# Editing a minibinder against a Paenibacillaceae DUF3888 domain-containing protein

Target: MIYSKWAYGTVFVCTLLFAPQVSAATADLPCQRAILTLLAPEIQAQVGNYYKDKLTETPTFAPFLGGNRLEIESFSSHLDVVVTVIPYVGPHLSVGKDRMTFRIDNTGKVIAESYAHIEDINLPPNWKHIRK

Starting binder: SEEFERALEANRQLMRYLFEKYNVTEEDFEQMLGNMLEQFKESGLYTPEQLEQFEQMMIEEFEEYQRRQ

The predicted pose of the binder on its target:
Amino acid sequence: MIYSKWAYGTVFVCTLLFAPQVSAATADLPCQRAILTLLAPEIQAQVGNYYKDKLTETPTFAPFLGGNRLEIESFSSHLDVVVTVIPYVGPHLSVGKDRMTFRIDNTGKVIAESYAHIEDINLPPNWKHIRK
Amino acid sequence: SEEFERALEANRQLMRYLFEKYNVTEEDFEQMLGNMLEQFKESGLYTPEQLEQFEQMMIEEFEEYQRRQ
């Protein structure tokens, strides 16, 4: 059981000492890479599902590269994890920018909550046929 | 550093593989280069000098690939 004064005390300290990001925090770069790498199968499943009727190839993403964004909000029963990625095809040709939300409960179960397509990224001429 | 040199060599091998696999054209390479350098930059792992080394490596490998075509 989370001690309520402890939880509020942590939030208040963060609020008083830093810009107000206490409800959703950006993880540092090594932690971001670790979390993205661990979530990679779930992220890949969501990306594949979105693009299956839009591209003739399934795009992927690289958790070890930059351009991914990770925002985490902590609750007593779960984490909300917001991931933004730049999927690509072939020789690293970006196709879009997409944002998704996962809920991770205290047992480690991951549930995909939402998916939003933010924008398309144009492919070079040799690859335009990839879009359906 | 030793870790950077390993990363540079791994990416060199990856470039050779990708150029051959996908028959990368000059237009493809221009987007590929831009995308990869942007992501390397945003990773926060590399200094500007190291990013320049990645860029130079990718250009050198693509020029070598073109000579073999």

The 69-residue helical binder initially meets three target loop segments: L65–G67, G90–H92 and P124–W127. Its second helix supplies most contacts, while binder L18, Y22, V24 and M32 gather around target P91. All structures and outcomes here are computed predictions, untested by experiment.

## Trial 1: Q39→E

Binder Q39, in helix 2, touches target L65 and hydrogen-bonds to G66 (backbone to backbone) and H92. What does making it acidic do?

Prediction: Computed binding goes up, and E39 enters the running best. The pose shifts but these contacts persist; a carboxylate may be a better partner for target H92.

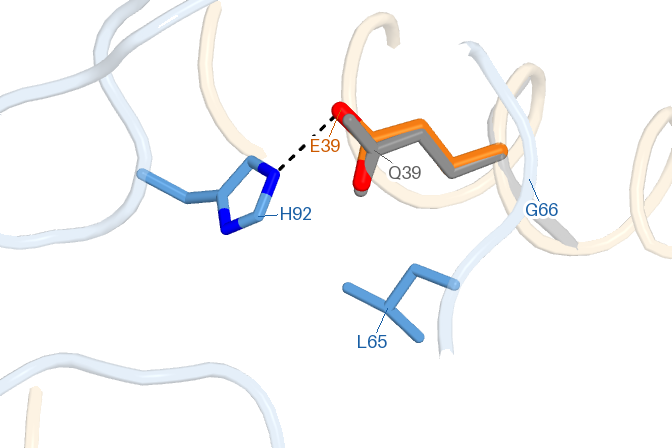
Q39→E near target L65, G66 and H92, with the old side chain gray, the new orange and the target blue. In every panel, a dashed line is a polar contact in that particular model; a bond that most other predictions lack is treated as absent in the text.

## Trial 2: E27→H + E39→V

Binder E27 rests against target P125, while binder E39 hydrogen-bonds to target H92. What happens without these two acids?

Prediction: The modelled interaction gets much weaker, with no reliable placement. Valine's side chain cannot hydrogen-bond, which may matter, but either edit could be responsible.

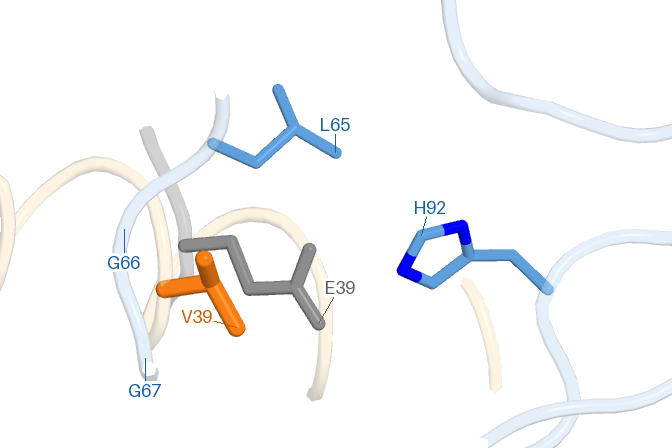
E39→V overlaid on the earlier pose, near target L65, G66 and H92.

## Trial 3: R6→A + A10→S + N11→T

These helix 1 residues have no lasting target contact. Does changing them matter?

Prediction: The predicted effect is negative. The replacements make no steady contact either, but the binder shifts and its E42 no longer rests against target G66, suggesting an indirect effect.

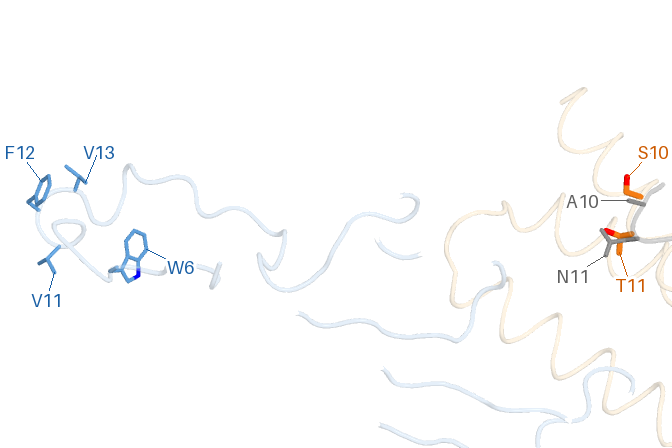
A10→S and N11→T with target W6, V11, F12 and V13.

## Trial 4: E3→Q + K21→E + E42→N

Binder E3 and K21 lack steady contacts. Binder E42 touches target G66, hydrogen-bonds to the G67 backbone and now forms a salt bridge with R69. How does redistributing charge fare?

Prediction: Computed binding goes down. Binder N42 only grazes target G66, and binder Q3 brushes target P20 and S23. Losing glutamate's reach and charge plausibly contributes.

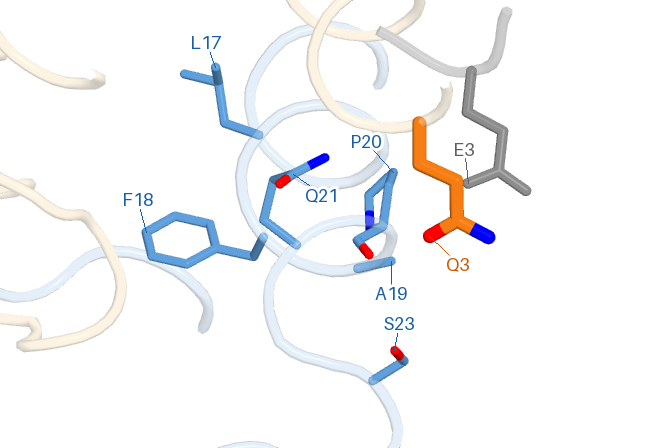
E3→Q with target P20 and S23.

## Trial 5: Q31→N + F40→M

In helix 2, Q31 meets target P124 and F40 meets target L65. What do a shorter amide and a flexible methionine bring?

Prediction: Computed binding is about unchanged, and the running best stays. In a shifted pose, N31 adds target L93, M40 moves to target F18, and binder E42 loses target G66 and G67. Gains and losses may cancel.

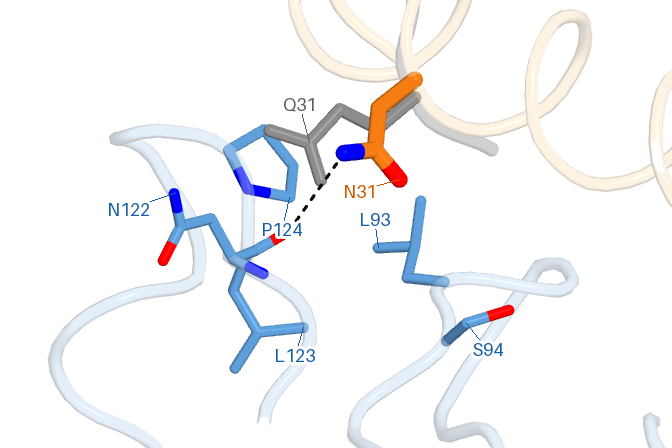
Q31→N near target L93 and P124.

## Trial 6: E39→Y

Binder E39 lies against target L65, G66 and H92. How does an aromatic ring suit this spot?

Prediction: The variant is predicted to bind far worse. Y39 hydrogen-bonds to target S94 but loses H92, apparently the more valuable partner.

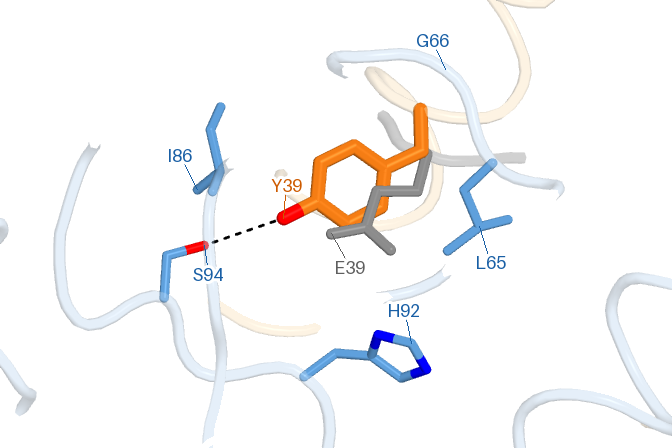
E39→Y near target L65, G66, H92 and S94.

## Trial 7: N11→Y + K41→Y

Neither N11 in helix 1 nor K41 in helix 2 steadily touches the target. What do two tyrosines change?

Prediction: The modelled interaction gets stronger, and both edits carry forward. The pose shifts, with Y11 skimming target F64 and L65 and Y41 making no lasting contact. Such light contact leaves the gain largely unexplained.

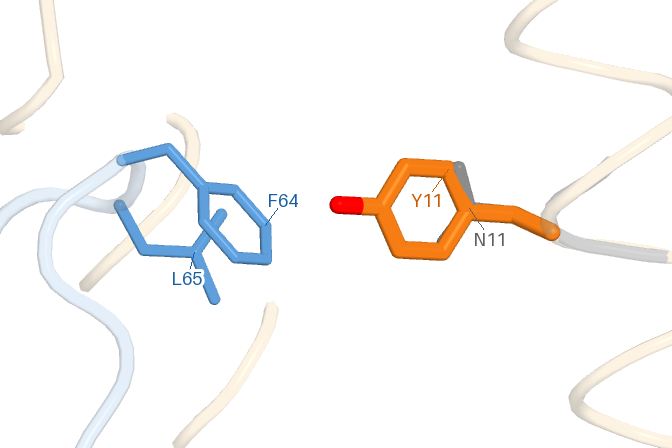
N11→Y near target F64 and L65.

## Trial 8: Q31→Y + Q69→R

Binder Q31 touches target P124; the binder's terminal Q69 has no steady partner. What follows from enlarging both?

Prediction: Computed binding goes down. Y31 spreads across target N122, L123 and P124, but the binder shifts and its E42 leaves target G66 and G67. That loss may outweigh the added contacts.

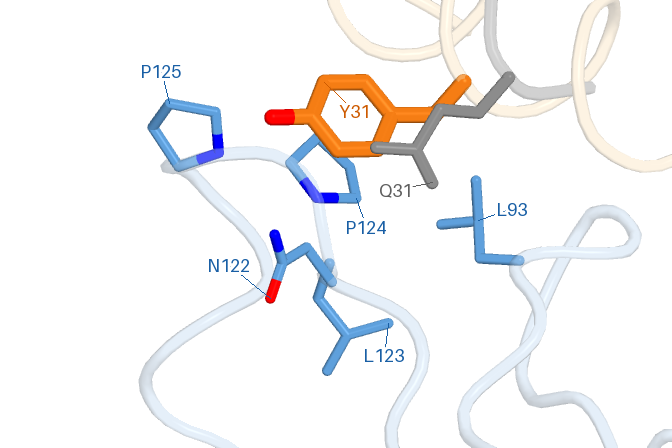
Q31→Y near target N122, L123 and P124.

## Trial 9: D28→E + E39→K

Binder D28 and E39 hydrogen-bond to target W127 and H92, respectively. What if one lengthens and the other reverses charge?

Prediction: The predicted effect is strongly negative, and no dependable pose emerges. Altered reach or charge could disrupt either hydrogen bond.

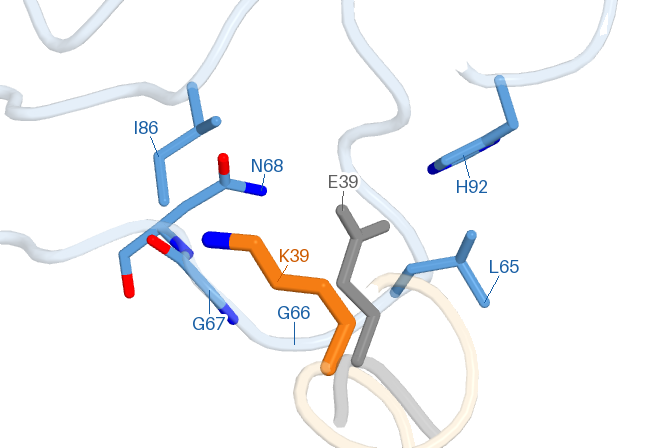
E39→K overlaid on the earlier pose, near target G66 and H92.

## Trial 10: T25→D

T25, in a binder loop, lightly touches target N126. What does aspartate do here?

Prediction: The modelled interaction holds roughly steady, and the edit is not kept. D25 hydrogen-bonds to target N126, perhaps merely replacing bonds to water.

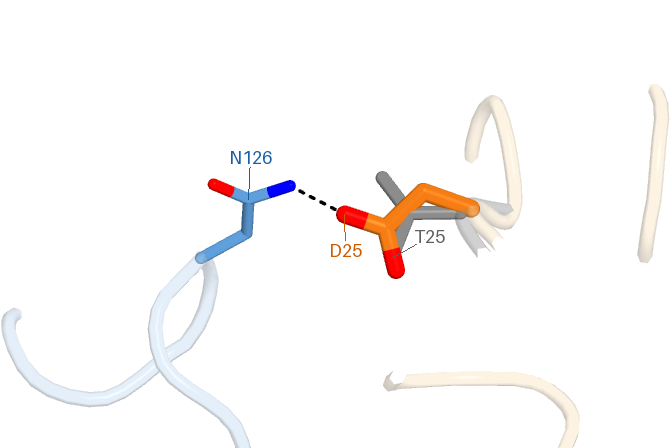
T25→D beside target N126.

## Trial 11: M36→N + L45→Y

Binder M36 leans on target H92, and binder loop residue L45 brushes target R33 and F64. How do an amide and a ring compare?

Prediction: Computed binding goes down sharply, leaving the pose uncertain. Lost nonpolar contact at 36 or added bulk at 45 could be the cause.

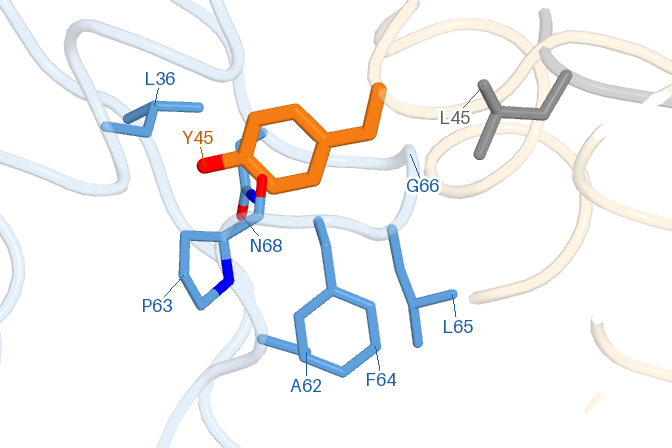
L45→Y overlaid on the earlier pose, near target F64, L65 and G66.

## Trial 12: L18→F + N35→L

Binder L18 touches target P91, while binder N35 hydrogen-bonds to target S94 and the H92 backbone. What does more nonpolar surface do?

Prediction: This pair is predicted to bind much worse, without a trustworthy pose. Leucine cannot reproduce the amide's hydrogen bonds, and phenylalanine might crowd target P91.

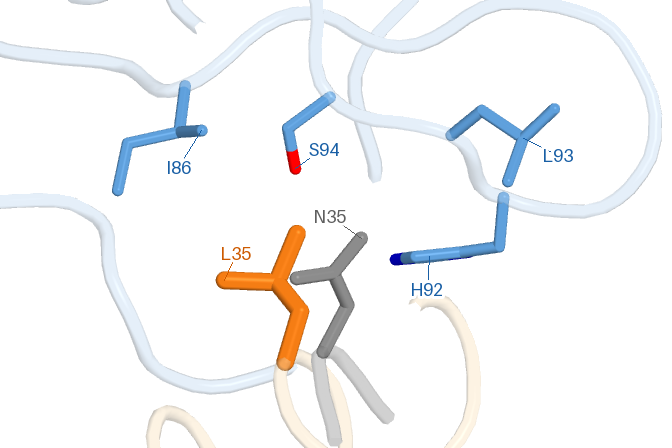
N35→L overlaid on the earlier pose, near target H92 and S94.

## Trial 13: E39→L

Binder E39 hydrogen-bonds to target G66 and H92. How does a similarly sized nonpolar residue fare?

Prediction: The modelled interaction gets far weaker. L39 keeps the backbone bond to target G66 and still touches H92, but no longer hydrogen-bonds to it. This suggests that filling the space is not enough.

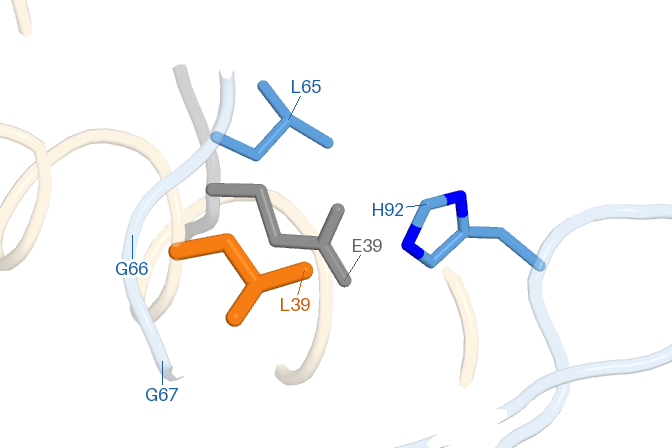
E39→L near target L65, G66 and H92.

## Trial 14: Q31→Y + M36→Y + I59→E

Binder Q31 and M36 touch target P124 and H92, respectively; I59, in helix 3, has no steady contact. What do two rings and an acid do?

Prediction: Computed binding goes up, and all three join the running best. Y31 adds target L123, Y36 adds target L65, and E59 makes no lasting contact. Broader packing may help, though no edit is isolated here.

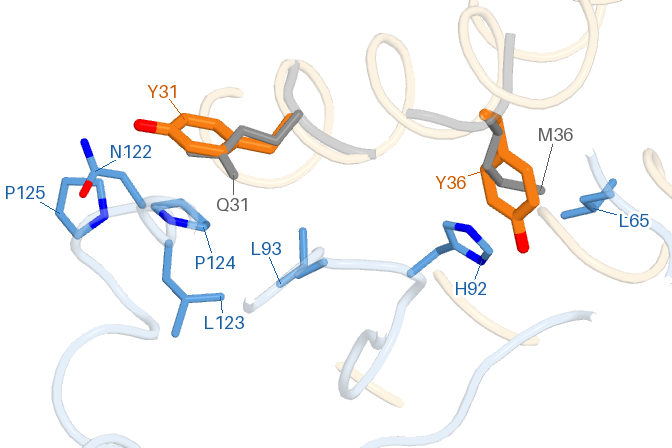
Q31→Y and M36→Y near target L65, H92, L123 and P124.

## Trial 15: Y31→L

Binder Y31 lies against target L123 and P124. How does leucine compare?

Prediction: The predicted effect is large and negative. The pose shifts, and L31 retains only target P124. A wholly nonpolar side chain may suit this loop poorly.

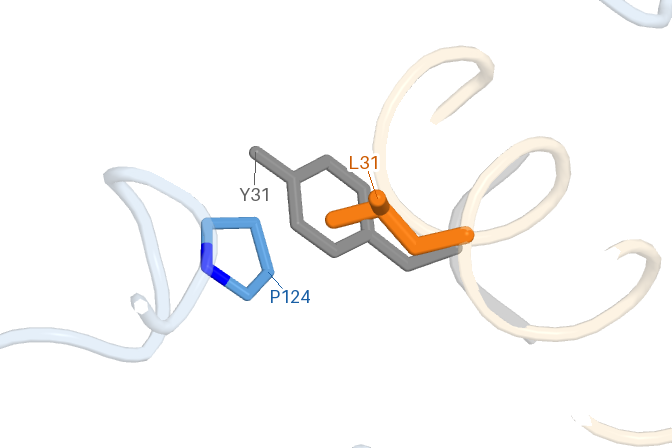
Y31→L beside target P124.

## Trial 16: Y31→Q

Binder Y31 again starts against target L123 and P124. What does restoring glutamine do?

Prediction: Computed binding stays about level, and Y31 is retained. Like leucine, Q31 touches only target P124, so polarity may matter more than reaching L123. Trial 14's gain therefore probably comes from M36→Y, I59→E or both.

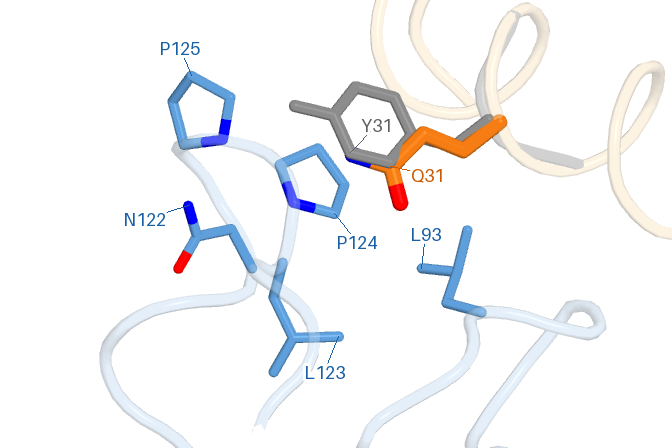
Y31→Q near target L123 and P124.

## Trial 17: S43→H

S43, in helix 2, just reaches target L65 and G66. What happens with a larger side chain?

Prediction: The variant is predicted to bind far worse and has no convincing pose. Histidine may be too bulky beside this target loop.

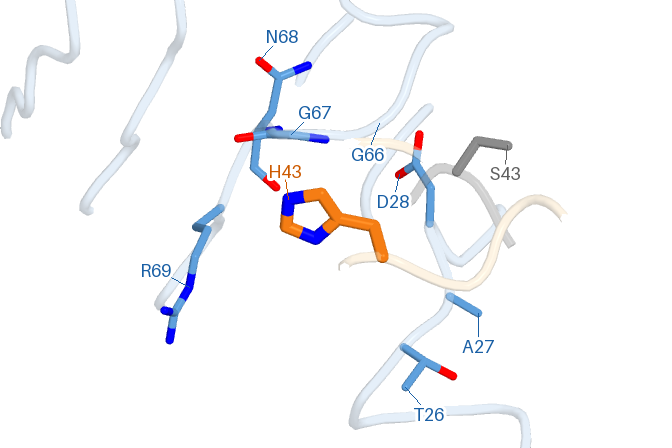
S43→H overlaid on the earlier pose, near target G66, G67, N68 and R69.

## Trial 18: L45→Q

Binder L45 makes glancing contact with target R33 and F64. What does a polar replacement do?

Prediction: Computed binding goes down steeply. The pose shifts, Q45 meets target L29, and binder E42 stops resting against target G66. Leucine may help position the binder's loop.

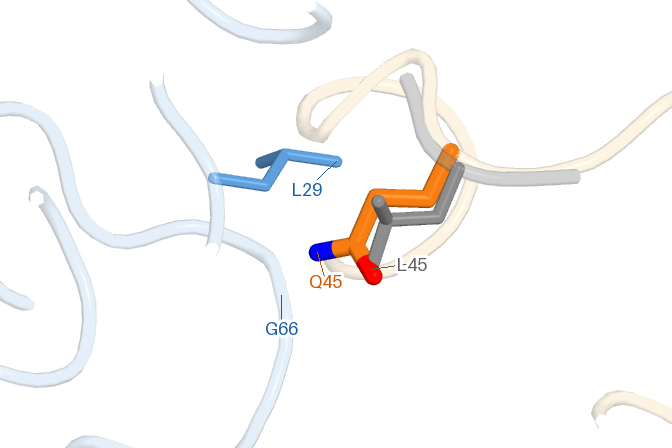
L45→Q with target L29 and G66.

## The resulting design

The overall best, from trial 14, carries N11→Y + Q31→Y + M36→Y + Q39→E + K41→Y + I59→E. It is predicted to bind far better than the start, with a confidently modelled interface.

Final binder: SEEFERALEAYRQLMRYLFEKYNVTEEDFEYMLGNYLEEFYESGLYTPEQLEQFEQMMEEEFEEYQRRQ

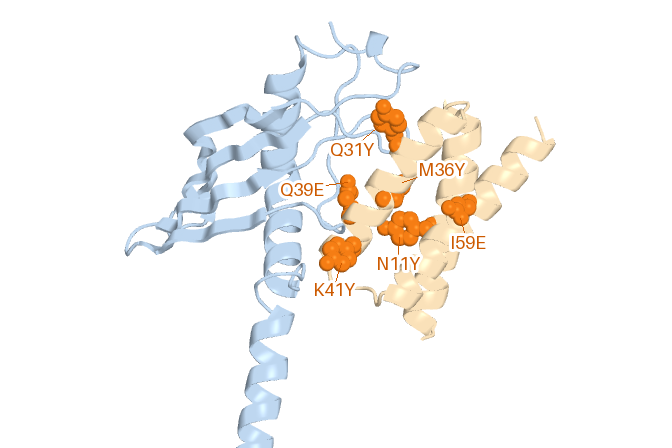
The final complex, with the target pale blue, the binder pale orange and changed side chains as orange spheres.

## What this target wants from a binder

The predictions favor a helix 2 that offers hydrogen bonds around target H92. Glutamate at binder 39 is the clearest preference. Binder N35, D28 and E42 also appear worth keeping, although they change only alongside other edits.

Around these, binder L18, Y22, V24 and M32 enclose target P91, while binder Y36 and F40 cover target L65, suggesting a need for nonpolar or aromatic side chains. Binder 31, facing target P124, accepts tyrosine or glutamine.

The predictions disfavor leucine or tyrosine at binder 39, leucine at 31, histidine at 43 and glutamine at 45. Even where contact is light, they favor keeping 43 small and 45 nonpolar.